# Fitting a minibinder to a bacterial DUF7508 protein

A surface that mixes nonpolar side chains, arginines and exposed backbone poses a double problem: a binder must cover the greasy parts while compensating the polar groups for the water they lose. Our target, a bacterial DUF7508 domain-containing protein, presents such a site, built mostly from loops.

Target sequence: MAVRMTKSWRPLTALEVDGLAGHLGVFQLGNDDGDIVQIGCANARTRFGLREMLRAALAEPPHGATCFRIESTMAYRTRYTELLQAYWHDHATLPPGNDDDPDRLGRLRPA

Starting minibinder, 63 residues: SNYDEEEERKIKKAFEIAQVLMAKGIMSPKEDALFERVLLRNPSSLLEISIDEFIEIFKKAKQ

Here is the predicted structure of the unmutated complex.
């Protein structure tokens, strides 16, 4: 099992997003260079799951996002933290789309 | 494979349970971490228990 997400990138288009199921899980947004620009999750509060999250990204693509990939999982919080930690290991920072998220204070930098 | 299909069924049921807990007011938004923890305690049995049985487990875990 890879710590980093290894799923193929899919174009961030209405066709691709409308075909998604509403499941619990995690997602990554990428740009044309294959850079990860945001990591997110669909948690218990997300009424339509991953599709809802990606529809929001499609409507207002953060940081030049042009593609996405997903993992459906019951361990959505755990996997989300793991993906952020792997990104931090690789880049020594959060993705640009995650840089001002107050909900992540303390997960990556314990007090 | 068979375990991939079973895993998808578990994730789908977990999502359905989340919808029920939120709709009934049993789970608040701040209890999302607790929900994941309860799901992961016994994931192999998730398809075998009822939603009502999960609700009782979740209520006990809230303490």
């Amino acid at each position: 099992m890879a710590v980093r997400m290894t799923k193929s990138w899919r174009p961030l288009t209405a066709l691709e997003v409308d075909g998604l199921a509403g499941h619990l899980g995690v997602f990554q947004l990428g740009n044309d260079d294959g850079d990860i620009v945001q990591i997110g999750c669909a948690n218990a509060r997300t009424r339509f799951g991953l599709r809802e999250m990606l529809r929001a990204a499609l409507a207002e693509p953060p940081h030049g996002a042009t593609c996405f990939r997903i993992e459906s999982t019951m361990a959505y919080r755990t996997r989300y933290t793991e993906l952020l930690q792997a990104y931090w290991h690789d880049h020594a920072t959060l993705p640009p789309g995650n840089d001002d998220d107050p909900d992540r204070l303390g997960r990556l930098r314990p007090a | 494979s068979n375990y991939d299909e079973e895993e998808e069924r578990k994730i789908k049921k977990a999502f359905e349970i989340a919808q029920v807990l939120m709709a009934k007011g049993i789970m608040s938004p701040k209890e999302d971490a607790l929900f994941e923890r309860v799901l992961l305690r016994n994931p192999s049995s998730l398809l075998e228990i009822s939603i009502d049985e999960f609700i009782e487990i979740f209520k006990k875990a809230k303490q």

The binder meets the site mainly through its first two helices. All structures and binding outcomes here are computed, not measured. Each mutant is made from, and compared with, the best design so far, called the current lead.

## A14M

Binder Ala14, in helix 1, rests against target Met74. Following A14M, the binder is predicted to bind much more weakly. The methionine only grazes target Leu24 and Met74, suggesting that a longer chain fits poorly despite new contacts elsewhere. The starting design remains the current lead.

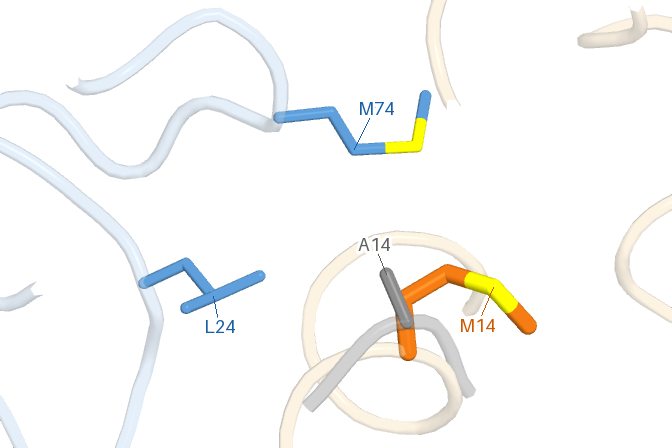
A14M beside target Leu24 and Met74, with the old side chain gray, the new one orange and target residues blue. Each close-up shows one of several predicted models, with close polar atoms joined by dashes; the description keeps to bonds found in a majority of the models.

## L40V

Binder Leu40, in helix 2, touches target Met74 and Ala75. On evaluation, L40V is predicted to bind more weakly than the current lead. Valine keeps the Ala75 contact but seems too short to reach Met74, and binder Phe35 loses target Tyr76. Leucine stays.

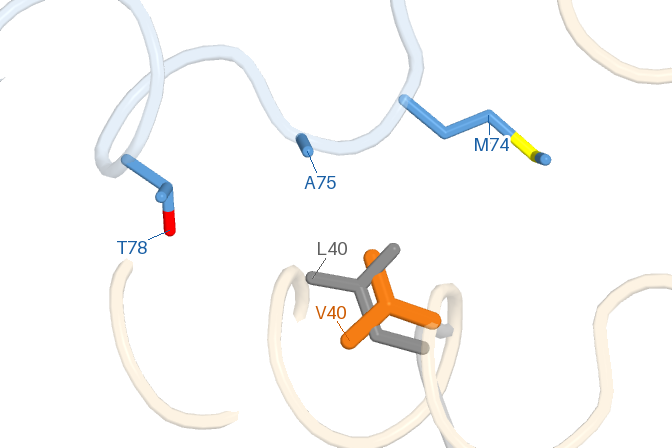
L40V with target Met74, Ala75 and Thr78.

## E31D

Binder Glu31, in helix 2, makes no lasting contact with the target. With E31D, predicted affinity goes up. Aspartate makes none either, although binder Leu39 now meets target Met74. The contacts offer no direct explanation for the gain. This mutant becomes the current lead.

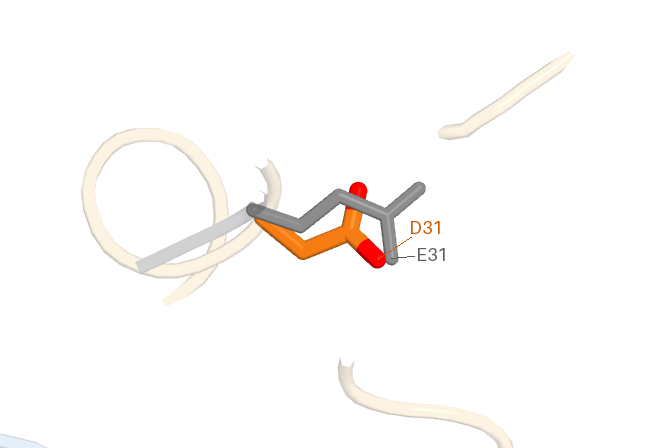
E31D, with no target residue near enough to draw.

## D32N

Binder Asp32, in helix 2, lies against target Asn43 and Tyr76, hydrogen-bonds to Tyr76 and the Ala44 backbone, and forms a salt bridge with Arg77. Consider D32N: relative to the current lead, predicted affinity is greatly lowered. Neutral asparagine keeps the hydrogen bonds but loses the salt bridge, which suggests that the charge matters.

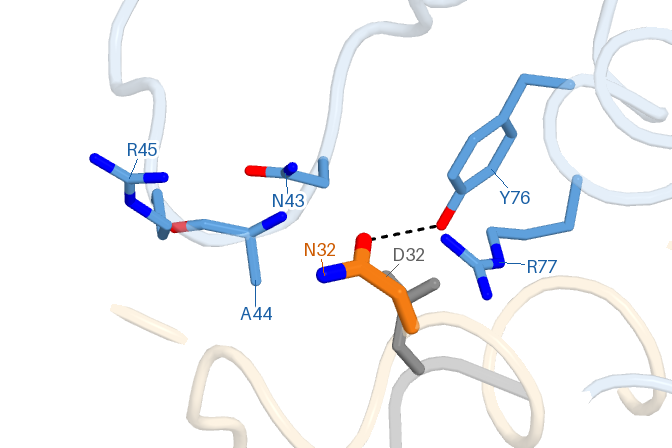
D32N with target Asn43, Ala44, Tyr76 and Arg77.

## Q19Y

Binder Gln19, in helix 1, brushes target Thr46 and Arg47. Q19Y amounts to a large predicted loss for binding. No reliable bound arrangement emerges. The rigid ring may crowd the target loop, but glutamine's light contacts do not explain so large an effect.

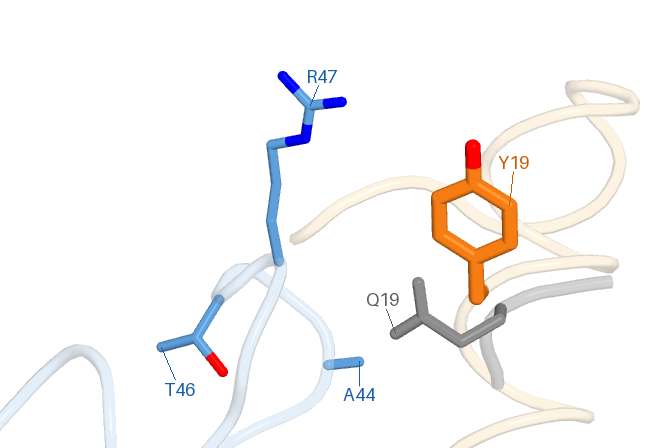
Q19Y near target Ala44, Thr46 and Arg47.

## A14M in the E31D background

Binder Ala14 still sits against target Met74. If the current lead is given A14M, it is expected to bind far worse. Methionine again makes only glancing contact with Met74, and binder Met27 loses target Ala44. The apparent misfit persists in this background.

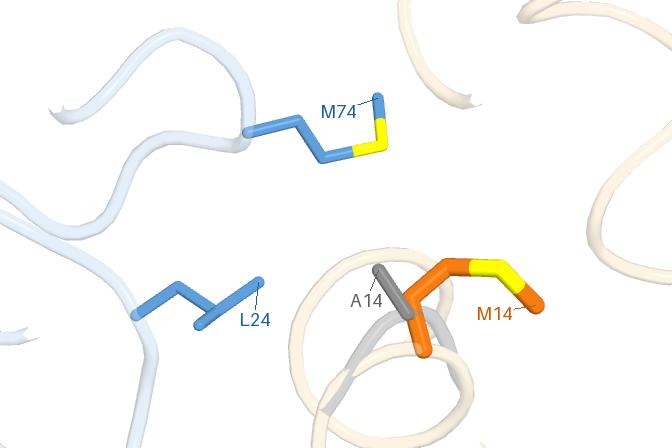
A14M beside target Leu24 and Met74.

## D32I

Binder Asp32 links target Ala44, Tyr76 and Arg77 through polar bonds. Following D32I, modelled binding is much weaker. The mutant cannot be placed on the target with confidence, probably because isoleucine offers neither charge nor side-chain hydrogen bonds.

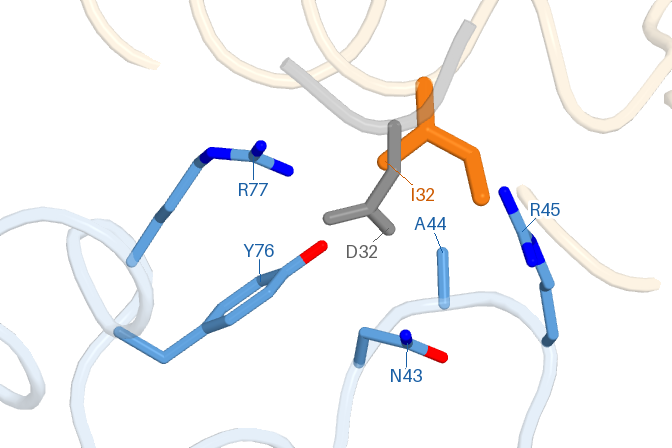
D32I with target Asn43, Ala44, Tyr76 and Arg77.

## A18T

Binder Ala18, in helix 1, contacts target Ala44. When evaluated, A18T is predicted to bind more strongly than the current lead. Threonine keeps Ala44 and also reaches target Leu24, which binder Phe15 gives up. Its modest extra bulk plausibly fills spare room. The current lead now carries E31D+A18T.

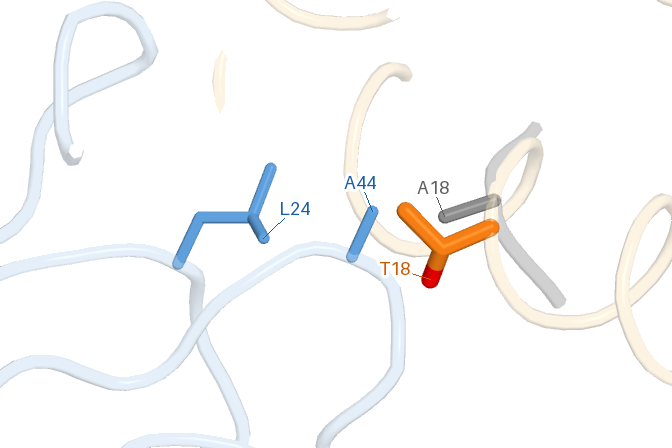
A18T with target Leu24 and Ala44.

## A14L

Binder Ala14 presents just a methyl group to target Met74. With A14L, computed affinity drops sharply. Leucine skims target Leu24, Ala44 and Met74, the binder shifts, and its Ile11 loses target Ser72 and Thr73. As with methionine, the added bulk seems to prevent close seating.

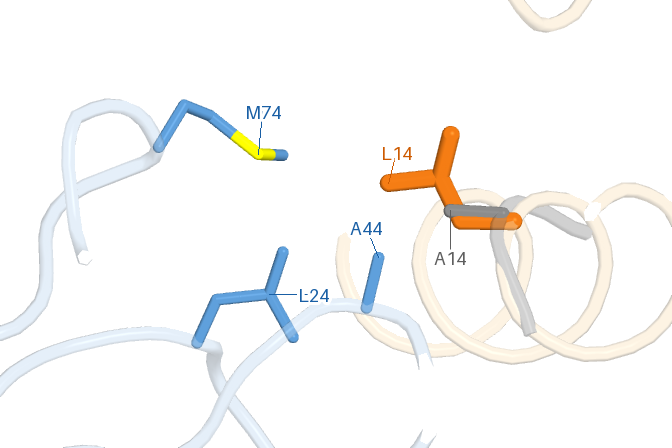
A14L with target Leu24, Ala44 and Met74, the old binder laid onto the new pose.

## F35L

Binder Phe35, in helix 2, lies against target Ala44 and Tyr76. Consider F35L: predicted affinity falls far below that of the current lead. Leucine retains only a faint touch on Tyr76, and binder Thr18 loses target Leu24. A smaller hydrophobic group apparently cannot replace the broad ring.

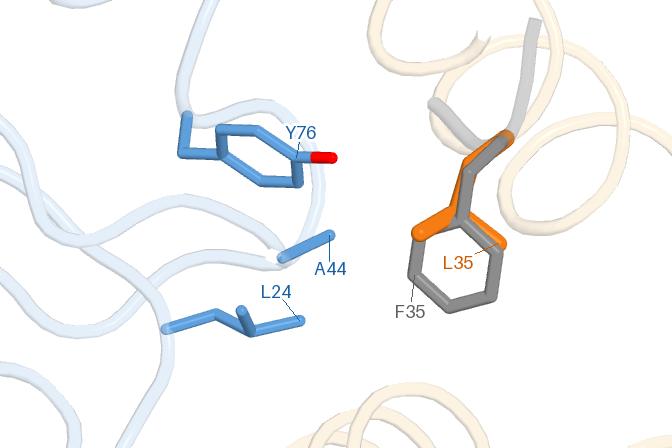
F35L with target Leu24, Ala44 and Tyr76.

## A14R

Binder Ala14 makes a nonpolar contact with target Met74. A14R represents a heavy loss for predicted binding. No dependable complex is found. Arginine probably shares the size problem of methionine and leucine, and adds a charge that is costly to bury.

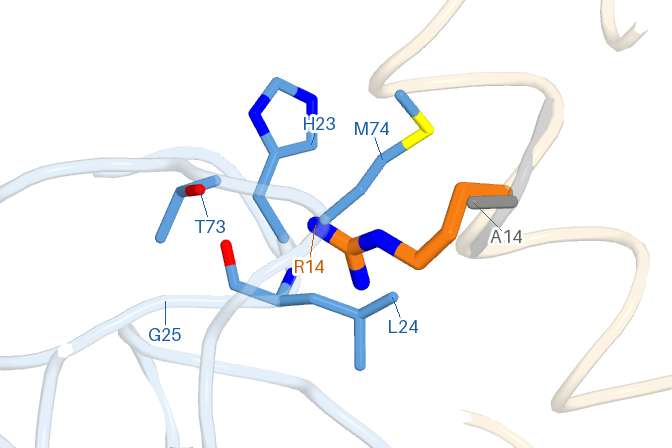
A14R laid onto the earlier pose, near target His23, Leu24, Thr73 and Met74.

## S28D

Binder Ser28, in the loop between the two helices, scarcely reaches target Arg45. Given S28D, the binder is expected to bind about as well as before. Aspartate also just brushes Arg45 and forms no salt bridge, so a nearby opposite charge need not help. Serine stays.

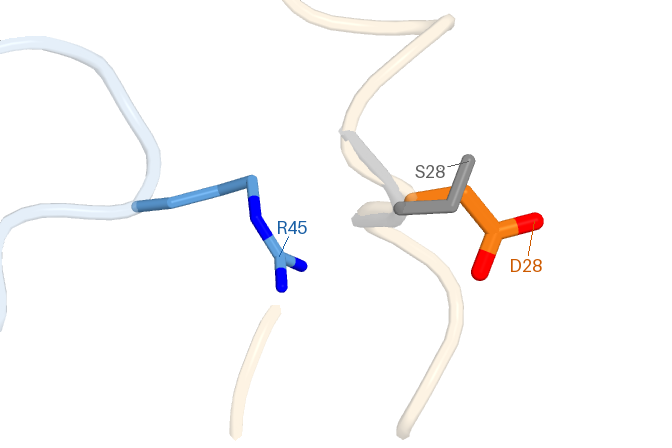
S28D beside target Arg45.

## E36P

Binder Glu36, in helix 2, lies along target Ala75, Tyr76 and Arg77. It hydrogen-bonds to the backbone of Tyr76, Arg77 and Thr78, and to the Thr78 side chain. Following E36P, the binder is predicted to bind much more weakly. Its placement becomes uncertain. Proline cannot supply these bonds and may also distort the helix.

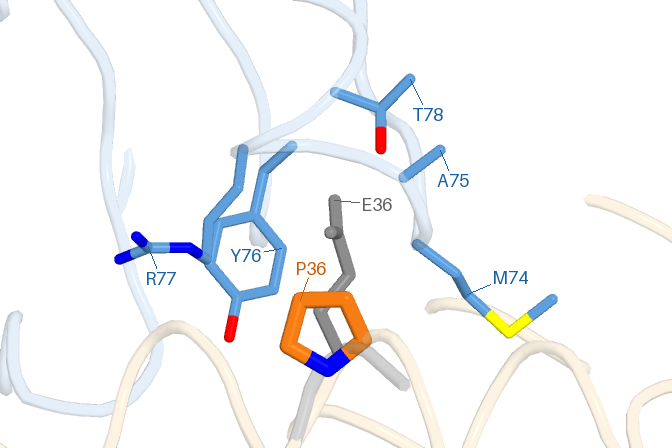
E36P laid onto the earlier pose, with target Met74 through Thr78.

## I11T

Binder Ile11, in helix 1, covers target His23, Ser72 and Thr73. Evaluated against the current lead, I11T has far weaker predicted binding. Threonine touches target Leu24, Ser72, Thr73 and Met74 but leaves His23. Binder Ala14 and Thr18 also lose target Met74 and Leu24, respectively. The smaller, polar side chain may unsettle packing along the helix.

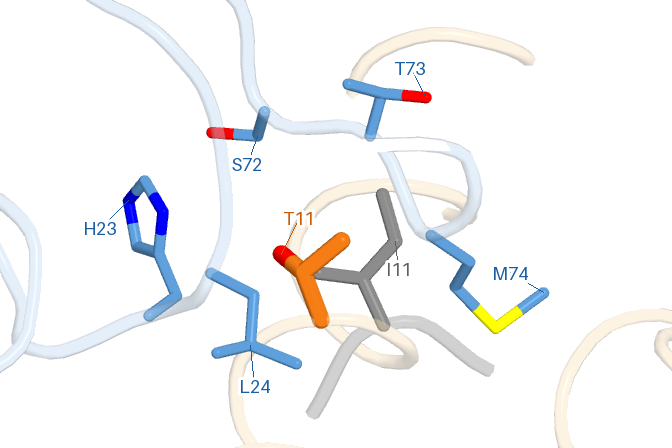
I11T with target His23, Leu24, Ser72, Thr73 and Met74.

## F35I

The ring of binder Phe35 spans target Ala44 and Tyr76. With F35I, computed affinity goes steeply down. Isoleucine hardly reaches either, and the backbone of binder Asp32 loses its hydrogen bond to Tyr76. Together with F35L, this suggests that size and shape matter beyond hydrophobicity alone.

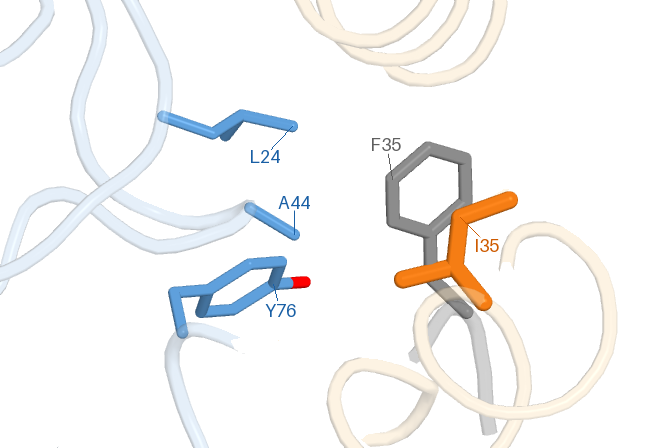
F35I with target Leu24, Ala44 and Tyr76.

## L39G

Binder Leu39, in helix 2, leans on target Met74. Consider L39G: relative to the current lead, modelled affinity is greatly lowered. No convincing bound structure results. Glycine removes the nonpolar side chain and tends to destabilize helices, and either effect could be responsible.

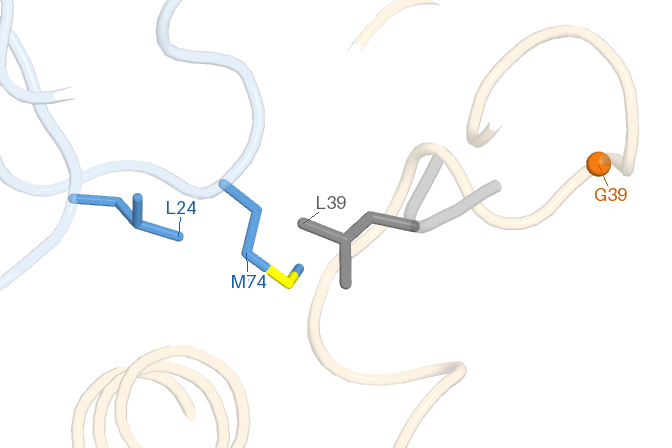
L39G laid onto the earlier pose, with target Leu24 and Met74.

## D32E

Binder Asp32 pairs with target Arg77 and hydrogen-bonds to Ala44 and Tyr76. D32E is essentially neutral for predicted binding. Glutamate keeps those hydrogen bonds and still touches Arg77, but moves its salt bridge to target Arg45, whose backbone it also bonds. A carboxylate paired with either arginine appears sufficient. Aspartate is retained.

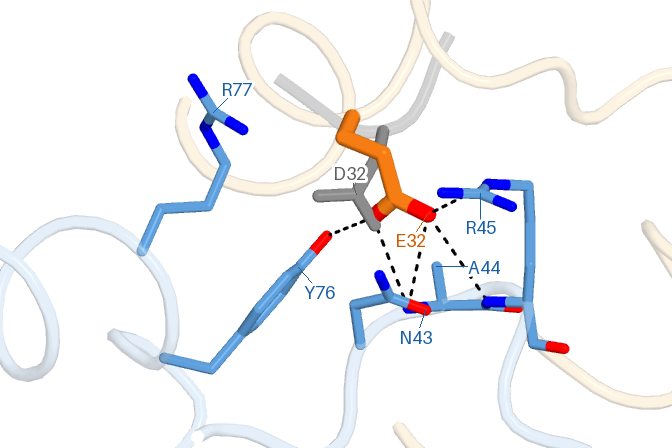
D32E with target Ala44, Arg45, Tyr76 and Arg77.

## E36L

Binder Glu36 hydrogen-bonds to the target backbone from Tyr76 to Thr78. If the binder is given E36L, it is expected to bind far worse. No trustworthy pose is obtained. Leucine suits helices well, so the missing carboxylate is the likelier cause.

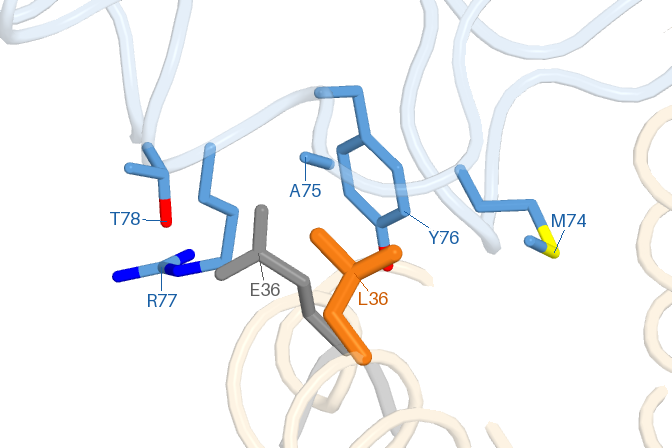
E36L laid onto the earlier pose, with target Met74 through Thr78.

## E36M

Binder Glu36 meets target Tyr76 through Thr78 at the start of a helix, where backbone NH groups typically need partners. Following E36M, predicted binding is much weaker. The bound arrangement is again unresolved. Methionine has comparable reach and flexibility, but presumably cannot cap the helix as glutamate does.

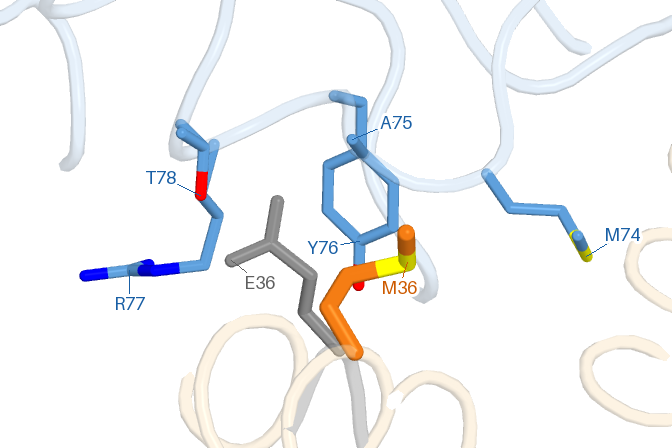
E36M laid onto the earlier pose, with target Met74 through Thr78.

## The resulting design: E31D+A18T

The best design overall carries E31D+A18T. Its interface is modelled with confidence, and it is predicted to bind far better than the starting design.

Final sequence: SNYDEEEERKIKKAFEITQVLMAKGIMSPKDDALFERVLLRNPSSLLEISIDEFIEIFKKAKQ

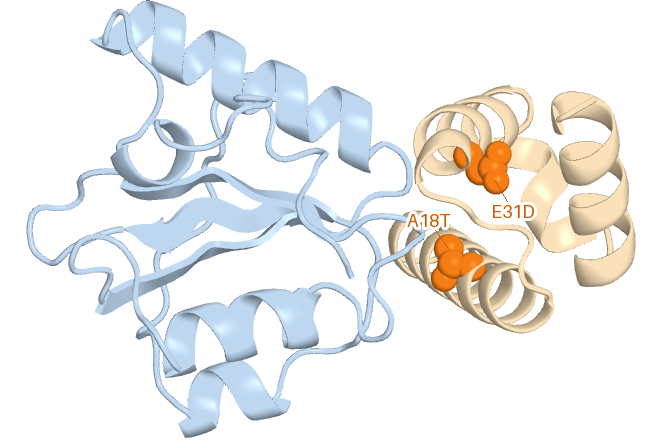
The whole final complex, with the target pale blue, the binder pale orange and the changed side chains as orange spheres.

## What this target wants from a binder

The predictions favor two acidic anchors on binder helix 2. Position 36 calls for glutamate to engage the target backbone from Tyr76 to Thr78. Position 32 accepts aspartate or glutamate, combining hydrogen bonds with a salt bridge to a target arginine.

Around these anchors, they favor closely sized packing groups: binder Ile11 against target His23, Ser72 and Thr73; binder Phe35 against target Ala44 and Tyr76; and binder Ala14, Leu39 and Leu40 around target Met74. Threonine is preferred to alanine at binder position 18, and aspartate to glutamate at 31, the latter for unclear reasons. Binder Phe15 also lies across the target loops, although no mutant tests it.

In the binder, the predictions argue against enlarging Ala14, placing tyrosine at 19, trading the ring at 35 for a branched chain, shrinking the side chains at 11, 39 or 40, and removing either anchoring carboxylate.